How does an antibody grip a surface where small hydrophobic patches lie among charged side chains and a polar loop? It has to cover the greasy spots while giving any polar group it buries a partner in place of water. That is the problem posed by this site on a type II toxin-antitoxin system HicA family toxin from Candidatus Daviesbacteria. Every structure and binding outcome here is computed, not measured.

The target: MPKIYTPKQVLSKFKKLGFVEDRQSGSHKILFHPQTQARAVIPVHIKELPKGTFAAILRESKITKKEFERV

The starting antibody Fv: VH: QVQLVQSGAEVKKPGSSVKVSCKASGGSISNVITSWVRQAPGQGLEWMGGISAILGVVNYAQKFQGRVTITADESTSTAYMELSSLRSEDTAVYYCARGDDEDRNYYLGFAVWGQGTLVTVSS VL: AIRMTQSPSSVSASVGDRVTITCRASQGIRKRLAWYQQKPGRAPKLLISTASNLQSGVPSRFSGGGSGRGFTLTISSLQLEDFATYYCQQSQSKVRTFGQGTKVEIK

Backbone model:
Amino acid sequence: MPKIYTPKQVLSKFKKLGFVEDRQSGSHKILFHPQTQARAVIPVHIKELPKGTFAAILRESKITKKEFERV
Amino acid sequence: QVQLVQSGAEVKKPGSSVKVSCKASGGSISNVITSWVRQAPGQGLEWMGGISAILGVVNYAQKFQGRVTITADESTSTAYMELSSLRSEDTAVYYCARGDDEDRNYYLGFAVWGQGTLVTVSS
Amino acid sequence: AIRMTQSPSSVSASVGDRVTITCRASQGIRKRLAWYQQKPGRAPKLLISTASNLQSGVPSRFSGGGSGRGFTLTISSLQLEDFATYYCQQSQSKVRTFGQGTKVEIK
Repeated sequence: MPKIYTPKQVLSKFKKLGFVEDRQSGSHKILFHPQTQARAVIPVHIKELPKGTFAAILRESKITKKEFERV
Repeated sequence: QVQLVQSGAEVKKPGSSVKVSCKASGGSISNVITSWVRQAPGQGLEWMGGISAILGVVNYAQKFQGRVTITADESTSTAYMELSSLRSEDTAVYYCARGDDEDRNYYLGFAVWGQGTLVTVSS
Repeated sequence: AIRMTQSPSSVSASVGDRVTITCRASQGIRKRLAWYQQKPGRAPKLLISTASNLQSGVPSRFSGGGSGRGFTLTISSLQLEDFATYYCQQSQSKVRTFGQGTKVEIK
């Protein structure tokens, strides 16, 4: 079964991949990667990210699940 | 604090190549973008390219596309810039530069610079 | 590539003067702009990131402002050690560009 991640776990791993915080917009943190220009919009006021939400974050950020799990 | 130490000055003939190293001591190159910036005598700063070592992504300024190769070796914390087909106008000081590990928000400036490497291209 | 244009190219000033340097981008860069100081024979030094955020150890007489396309660096009371060349640099695109530089000289 796919692992369930928290917003804190996702933020930590994206930082290790080189994403920087652009801003926080209400209940979301907006990150971008300075080299790839990809963005990540991460909801931060929930306990666990729904599987569909996590998948969408990976797609928008252009980070593969393998890259994400490597850090 | 992280320090960037570059390889020594070089004198090259037109048409040859040069490879400059940039070793990070007191830190890692994995999570940062390491950039290369040159400055010809009496001229301004010119960004050449940069590398994200952890993602293996490299971007080049169009002016240098095809002549510059930027690589990184995470095991030695060393980035490299190789410039081929050298011309006299490539005579410059070449710097490596990167962001600060502690700058976590919107700060994208080059907080840490190497000492510079003079490359002289002459016949 | 995003072109960065600084003005003036040089300025002659005296200790105690207020100096303002401008930097304009060929397209919007939000606040993704840094300012550097460079003295002869030395690597550039980051003064300001994100248009207005003063780096640690940089004197408070330095300030930055602006967003979008227009930016300023201000030295409120010029000191002897401030005679140098100043560069702006955008980080909006993955291809960075510098302004051409502004030399601040003693009058």

Numbering is sequential along each chain. Binder residues are labelled heavy or light, and the rest are the target's. A script picks the replacements, each variant is built on and compared with the best design so far, and only improvements carry forward.

## Variant 1

Heavy I33P replaces a side chain resting on target P34 and Q35, and heavy Y106D one with no steady contact. Carrying both, the binder is unchanged in predicted binding. The proline keeps Q35 and the aspartate grazes V20, so the pair seems tolerated.

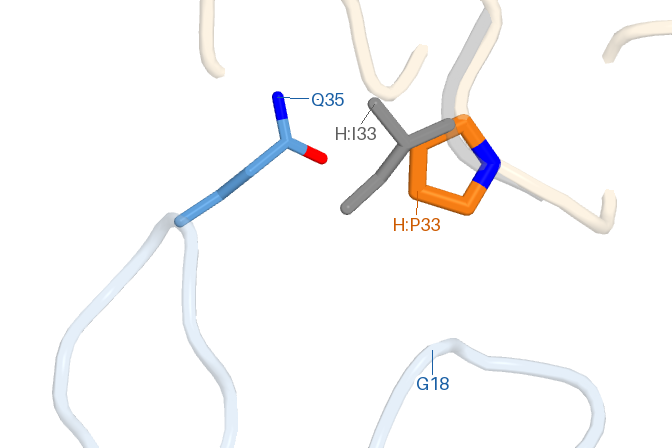
Heavy I33P near target G18 and Q35, with the old side chain in gray overlaid on the new pose, the new one orange and the target blue. These views use one predicted model apiece and draw its polar contacts as dashes; the description keeps to bonds found in a majority of the models.

## Variant 2

Consider heavy I51V, L55V and Y106D. Heavy I51 grazes Q35, heavy L55 lies against H33 and I63, and heavy Y106 has no regular partner. Predicted binding worsens sharply, and no reliable pose emerges. Valine may be too short to replace the leucine, though its effect is not isolated.

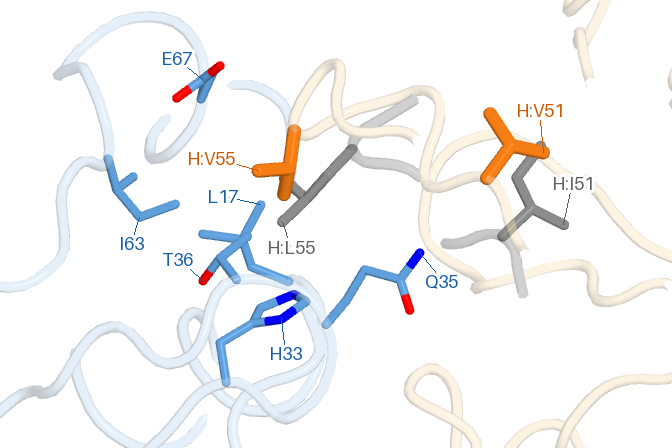
Heavy L55V and I51V with target H33, Q35 and I63.

## Variant 3

Heavy V57Y and V58H replace two valines: the first touches Q35 and T36 and hydrogen-bonds to Q35 through its backbone, while the second brushes Q35. The predicted outcome is a loss. The pose is uncertain, but larger rings might crowd this target loop.

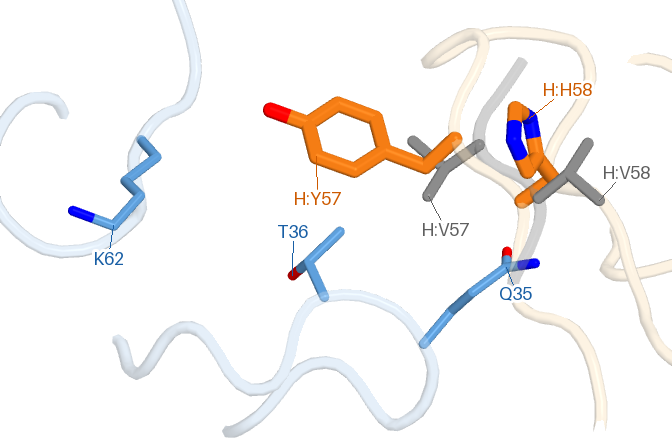
Heavy V57Y and V58H with target Q35, T36 and K62.

## Variant 4

Heavy Y106H changes a residue without steady contacts, and light S93Q one that skims Q37. The computed verdict is weaker binding. Neither newcomer settles on the target, and neighbouring light Q92 loses its backbone hydrogen bond to Q37, a plausible cause.

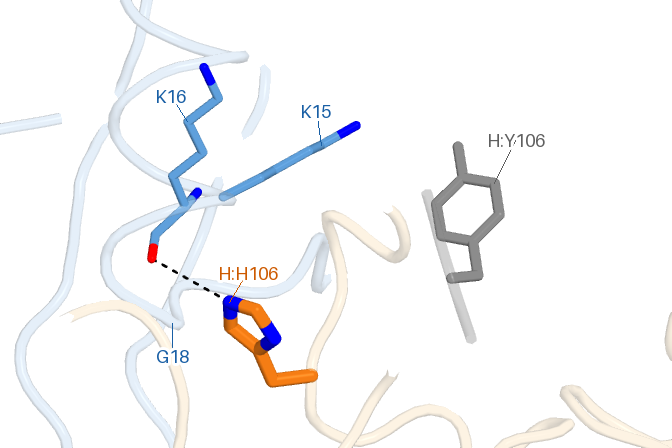
Heavy Y106H, overlaid in the new pose, with target K15, K16 and G18.

## Variant 5

Heavy G50Y replaces a glycine whose backbone bonds to Q35, and heavy Y106V an unengaged tyrosine. With these, the binder is predicted to be severely impaired. It cannot be placed reliably, perhaps because the glycine's site suits a ring poorly.

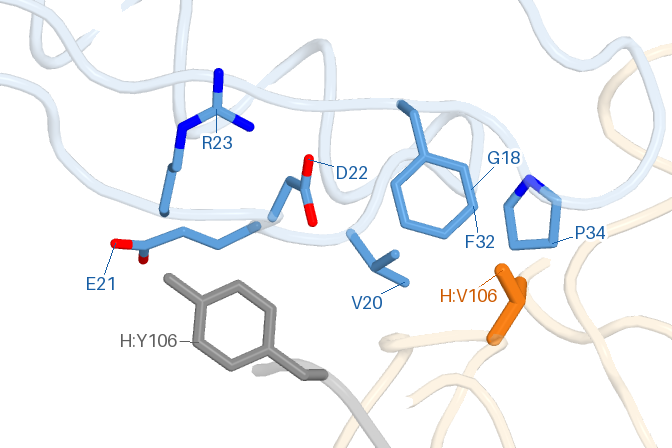
Heavy Y106V, laid onto the earlier pose, with target V20, F32 and P34.

## Variant 6

Take heavy Y107P, at a position with no steady contact, and light R32Y, where arginine forms a salt bridge with D22 and leans on F32. Together they improve predicted binding and carry forward.

The proline nestles against G18, V20 and P34, while the new tyrosine hydrogen-bonds to D22 and keeps F32. Nearby, heavy Y106 now bonds to the K15 backbone and heavy L108 reaches V20. Proline restricts backbone motion and may hold heavy CDR-H3 against this hydrophobic patch, though either replacement could contribute.

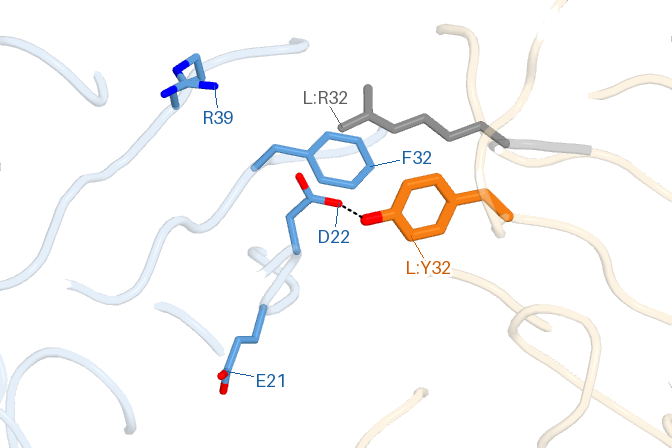
Light R32Y with target D22 and F32.

## Variant 7

Heavy L55Q alters a contact with H33 and E67, heavy L108R one with V20 and P34, and light Y32V one with D22 and F32. The result is a large predicted loss, with no dependable pose. Making two leucines polar while removing a ring probably strips away much of the packing.

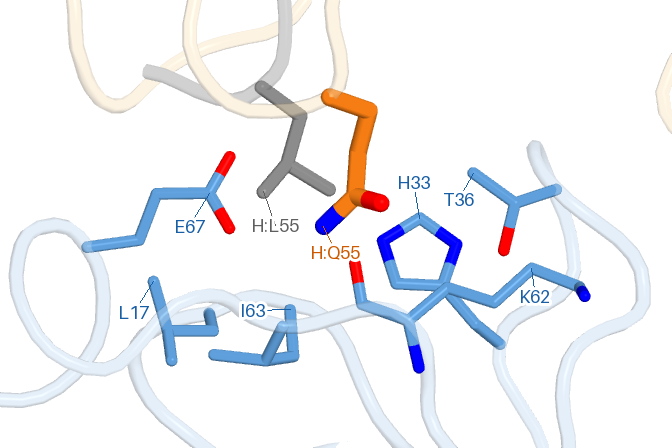
Heavy L55Q with target H33, I63 and E67.

## Variant 8

Heavy S30E changes a residue with no lasting contact, heavy N59S one grazing Q35, and light S93I one grazing P34 and Q37. The modelled verdict is much worse binding. No clear pose results, and such faint original contacts do not explain the drop.

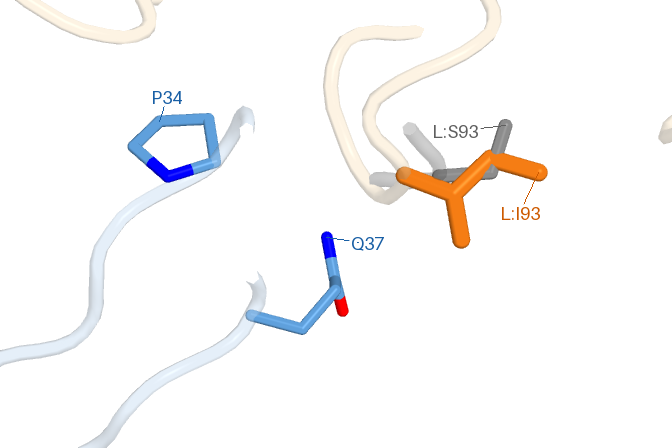
Light S93I, laid onto the earlier pose, with target P34 and Q37.

## Variant 9

Heavy I33V shortens a residue on Q35, heavy Y106V replaces one bonded to the backbones of K15, K16 and G18, and light Y32G removes the ring at D22 and F32. Carrying these, the binder is expected to bind far less well. Its pose is unresolved, but losing both tyrosines is a likely cause.

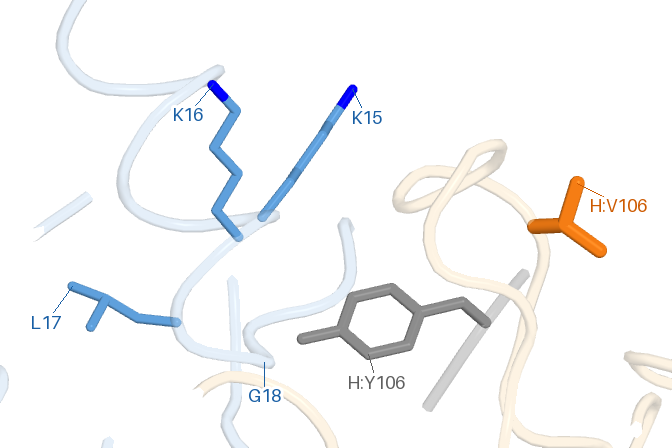
Heavy Y106V, laid onto the earlier pose, with target K15, K16 and G18.

## Variant 10

Consider heavy L108I, at the contact with V20 and P34, light R30K, at a salt bridge to D22, and light S93D, at the fringe of P34 and Q37. Predicted binding stays about level, so none is kept. Isoleucine retains V20, lysine retains the bridge and aspartate stays peripheral, suggesting that similar chemistry suffices.

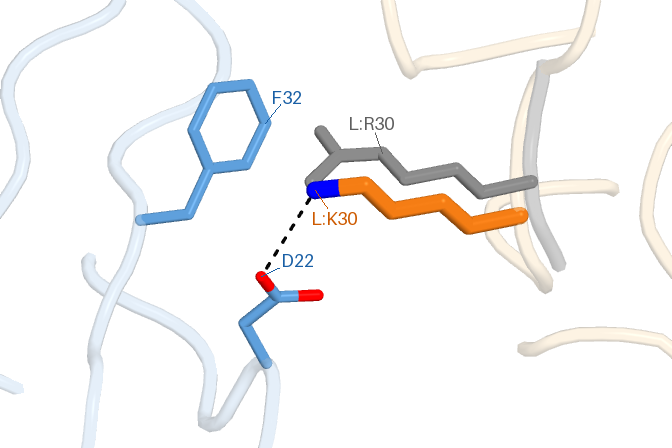
Light R30K with target D22 and F32.

## Variant 11

Light K31Y, S93E and K94R replace residues that respectively bond to the D22 backbone, skim P34 and Q37, and rest on Q37. The computed outcome is a loss. The tyrosine bonds to D22 and the R23 backbone, and the other two keep their contacts, but heavy Y106 loses its bond to K15. Gains on one side may disturb the other.

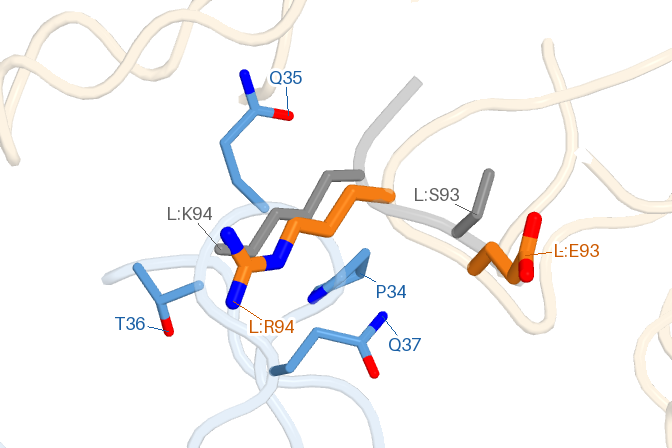
Light K94R and S93E with target P34 through Q37.

## Variant 12

Heavy L55N changes the leucine on H33 and E67, light Y32E the tyrosine on D22 and F32, and light R96Q a faint contact with P34. The predicted verdict is far weaker binding, without a trustworthy pose. Glutamate may repel D22, and asparagine is a poor substitute for a hydrophobic side chain.

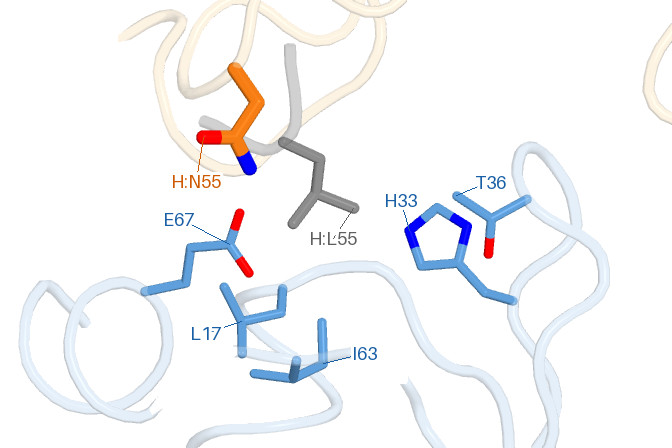
Heavy L55N, laid onto the earlier pose, with target H33, I63 and E67.

## Variant 13

Heavy P107G removes the ring against G18, V20 and P34, while light S91M enlarges a residue brushing P34. With both, the binder is impaired in modelled binding. Glycine makes no steady contact, methionine still only brushes P34, and heavy Y106 loses its K15 bond. This fits proline both packing and shaping the loop.

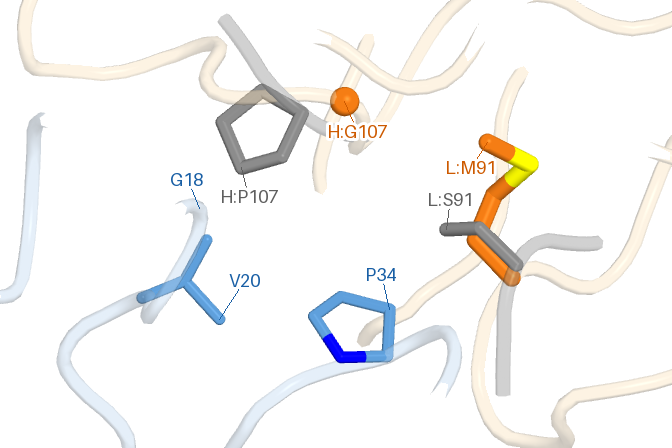
Heavy P107G and light S91M with target G18, V20 and P34.

## Variant 14

Take heavy N31T, where asparagine grazes K16 and V71, heavy G109Y, without a steady partner, and light R30K, at the D22 salt bridge. Predicted binding improves, and all three carry forward.

Their own contacts change little and do not explain the gain. Heavy N59 and light K94 now press on Q35, so the benefit may be indirect.

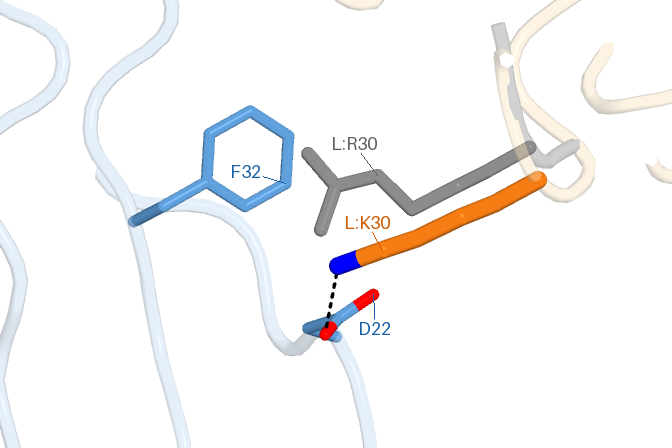
Light R30K beside target D22 and F32.

## Variant 15

Heavy P107Y and L108N replace the pair covering G18, V20, F32 and P34. The outcome is a steep predicted loss. Tyrosine lies against K15, K16 and G18, while asparagine keeps only P34. Both let go of V20, suggesting that this patch needs close hydrophobic cover.

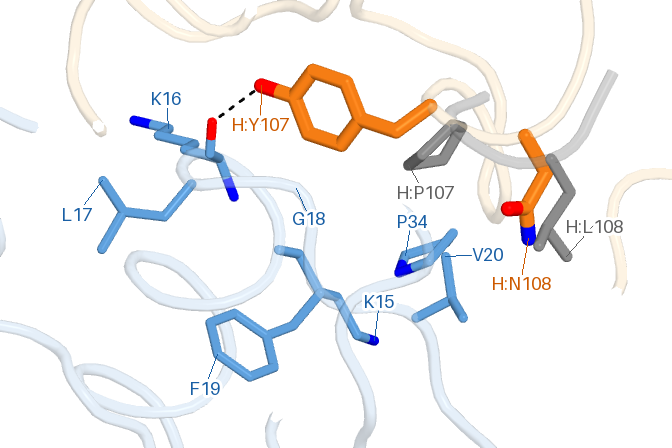
Heavy P107Y and L108N with target K15, G18, V20 and P34.

## Variant 16

Heavy S30T and D101I change residues with no steady contacts, and light Q92S one whose backbone bonds to Q37. The computed verdict is improved binding, and all three are kept. Serine preserves that bond, threonine skims R70 and isoleucine skims K15, while light K94 shifts from Q35 to T36. These small changes leave the cause unclear.

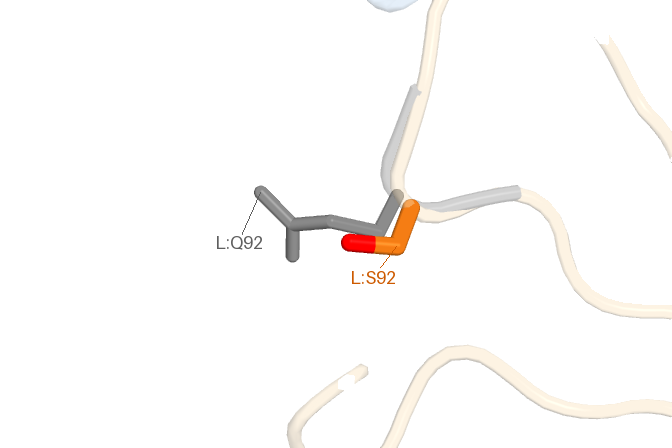
Light Q92S, with no target residue near enough to draw.

## Variant 17

Heavy S52A removes a hydroxyl from a residue grazing Q35, and heavy A111G trims one with no regular contact. Carrying these, the binder is predicted to bind less well. Alanine sits against Q35, but heavy V57 and N59 lose their hydrogen bonds to it. The serine may support that network, or the new glycine may loosen heavy CDR-H3.

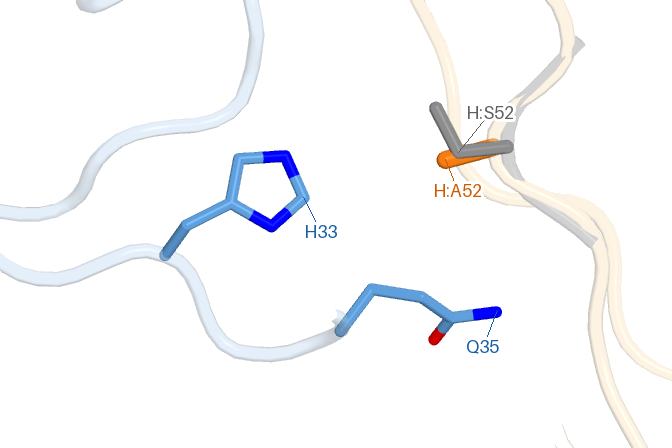
Heavy S52A with target H33 and Q35.

## Variant 18

Consider heavy G50Y and N59S, which replace two hydrogen-bond partners of Q35. Predicted binding falls sharply. Tyrosine keeps the backbone bond and adds a bond to the P34 backbone, but serine scarcely reaches Q35, and heavy T31, heavy I33 and light K94 each lose a contact. The fit around the loop seems disturbed, though neither replacement is tested alone.

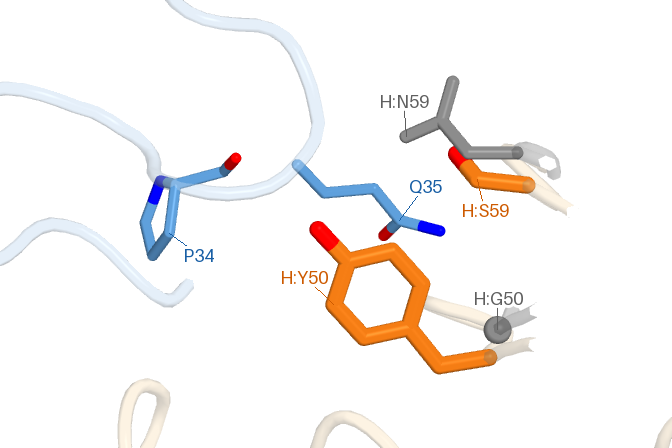
Heavy G50Y and N59S with target P34 and Q35.

## What this target wants

The best design overall is variant 16, predicted to bind far better than the start, with a confidently modelled interface. It carries heavy S30T, N31T, D101I, Y107P and G109Y, plus light R30K, R32Y and Q92S.

Its sequence: VH: QVQLVQSGAEVKKPGSSVKVSCKASGGSITTVITSWVRQAPGQGLEWMGGISAILGVVNYAQKFQGRVTITADESTSTAYMELSSLRSEDTAVYYCARGDIEDRNYPLYFAVWGQGTLVTVSS VL: AIRMTQSPSSVSASVGDRVTITCRASQGIKKYLAWYQQKPGRAPKLLISTASNLQSGVPSRFSGGGSGRGFTLTISSLQLEDFATYYCQQSSSKVRTFGQGTKVEIK

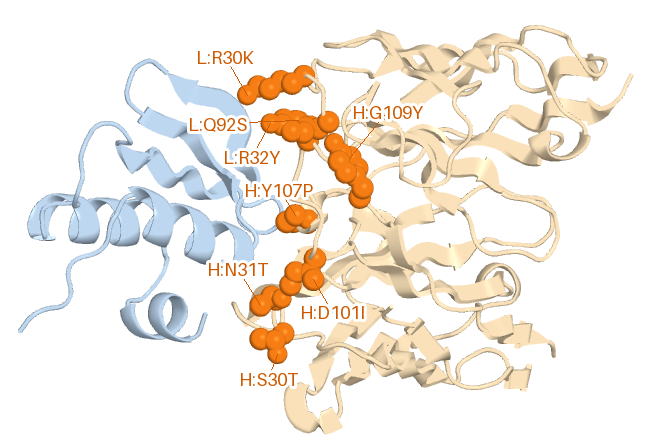
The final complex, with the target pale blue, the binder pale orange and side chains that differ from the start as orange spheres.

The predictions favor compact hydrophobic side chains on two patches: heavy P107 and L108 over V20 and P34, and heavy L55 against H33 and I63. They favor tyrosines where packing and hydrogen bonding meet, with heavy Y106 at K15 and light Y32 at D22 and F32, plus a positive charge at light 30 facing D22. Around Q35, they prefer an intact hydrogen-bond network from heavy G50, V57 and N59, with heavy S52 alongside.

Because the replacements come in groups, single-position lessons remain inferences. Still, the predictions argue against bulky rings at heavy 50 and 57, shorter or polar residues at heavy 55, polar ones at heavy 108, and giving up heavy P107 or light Y32.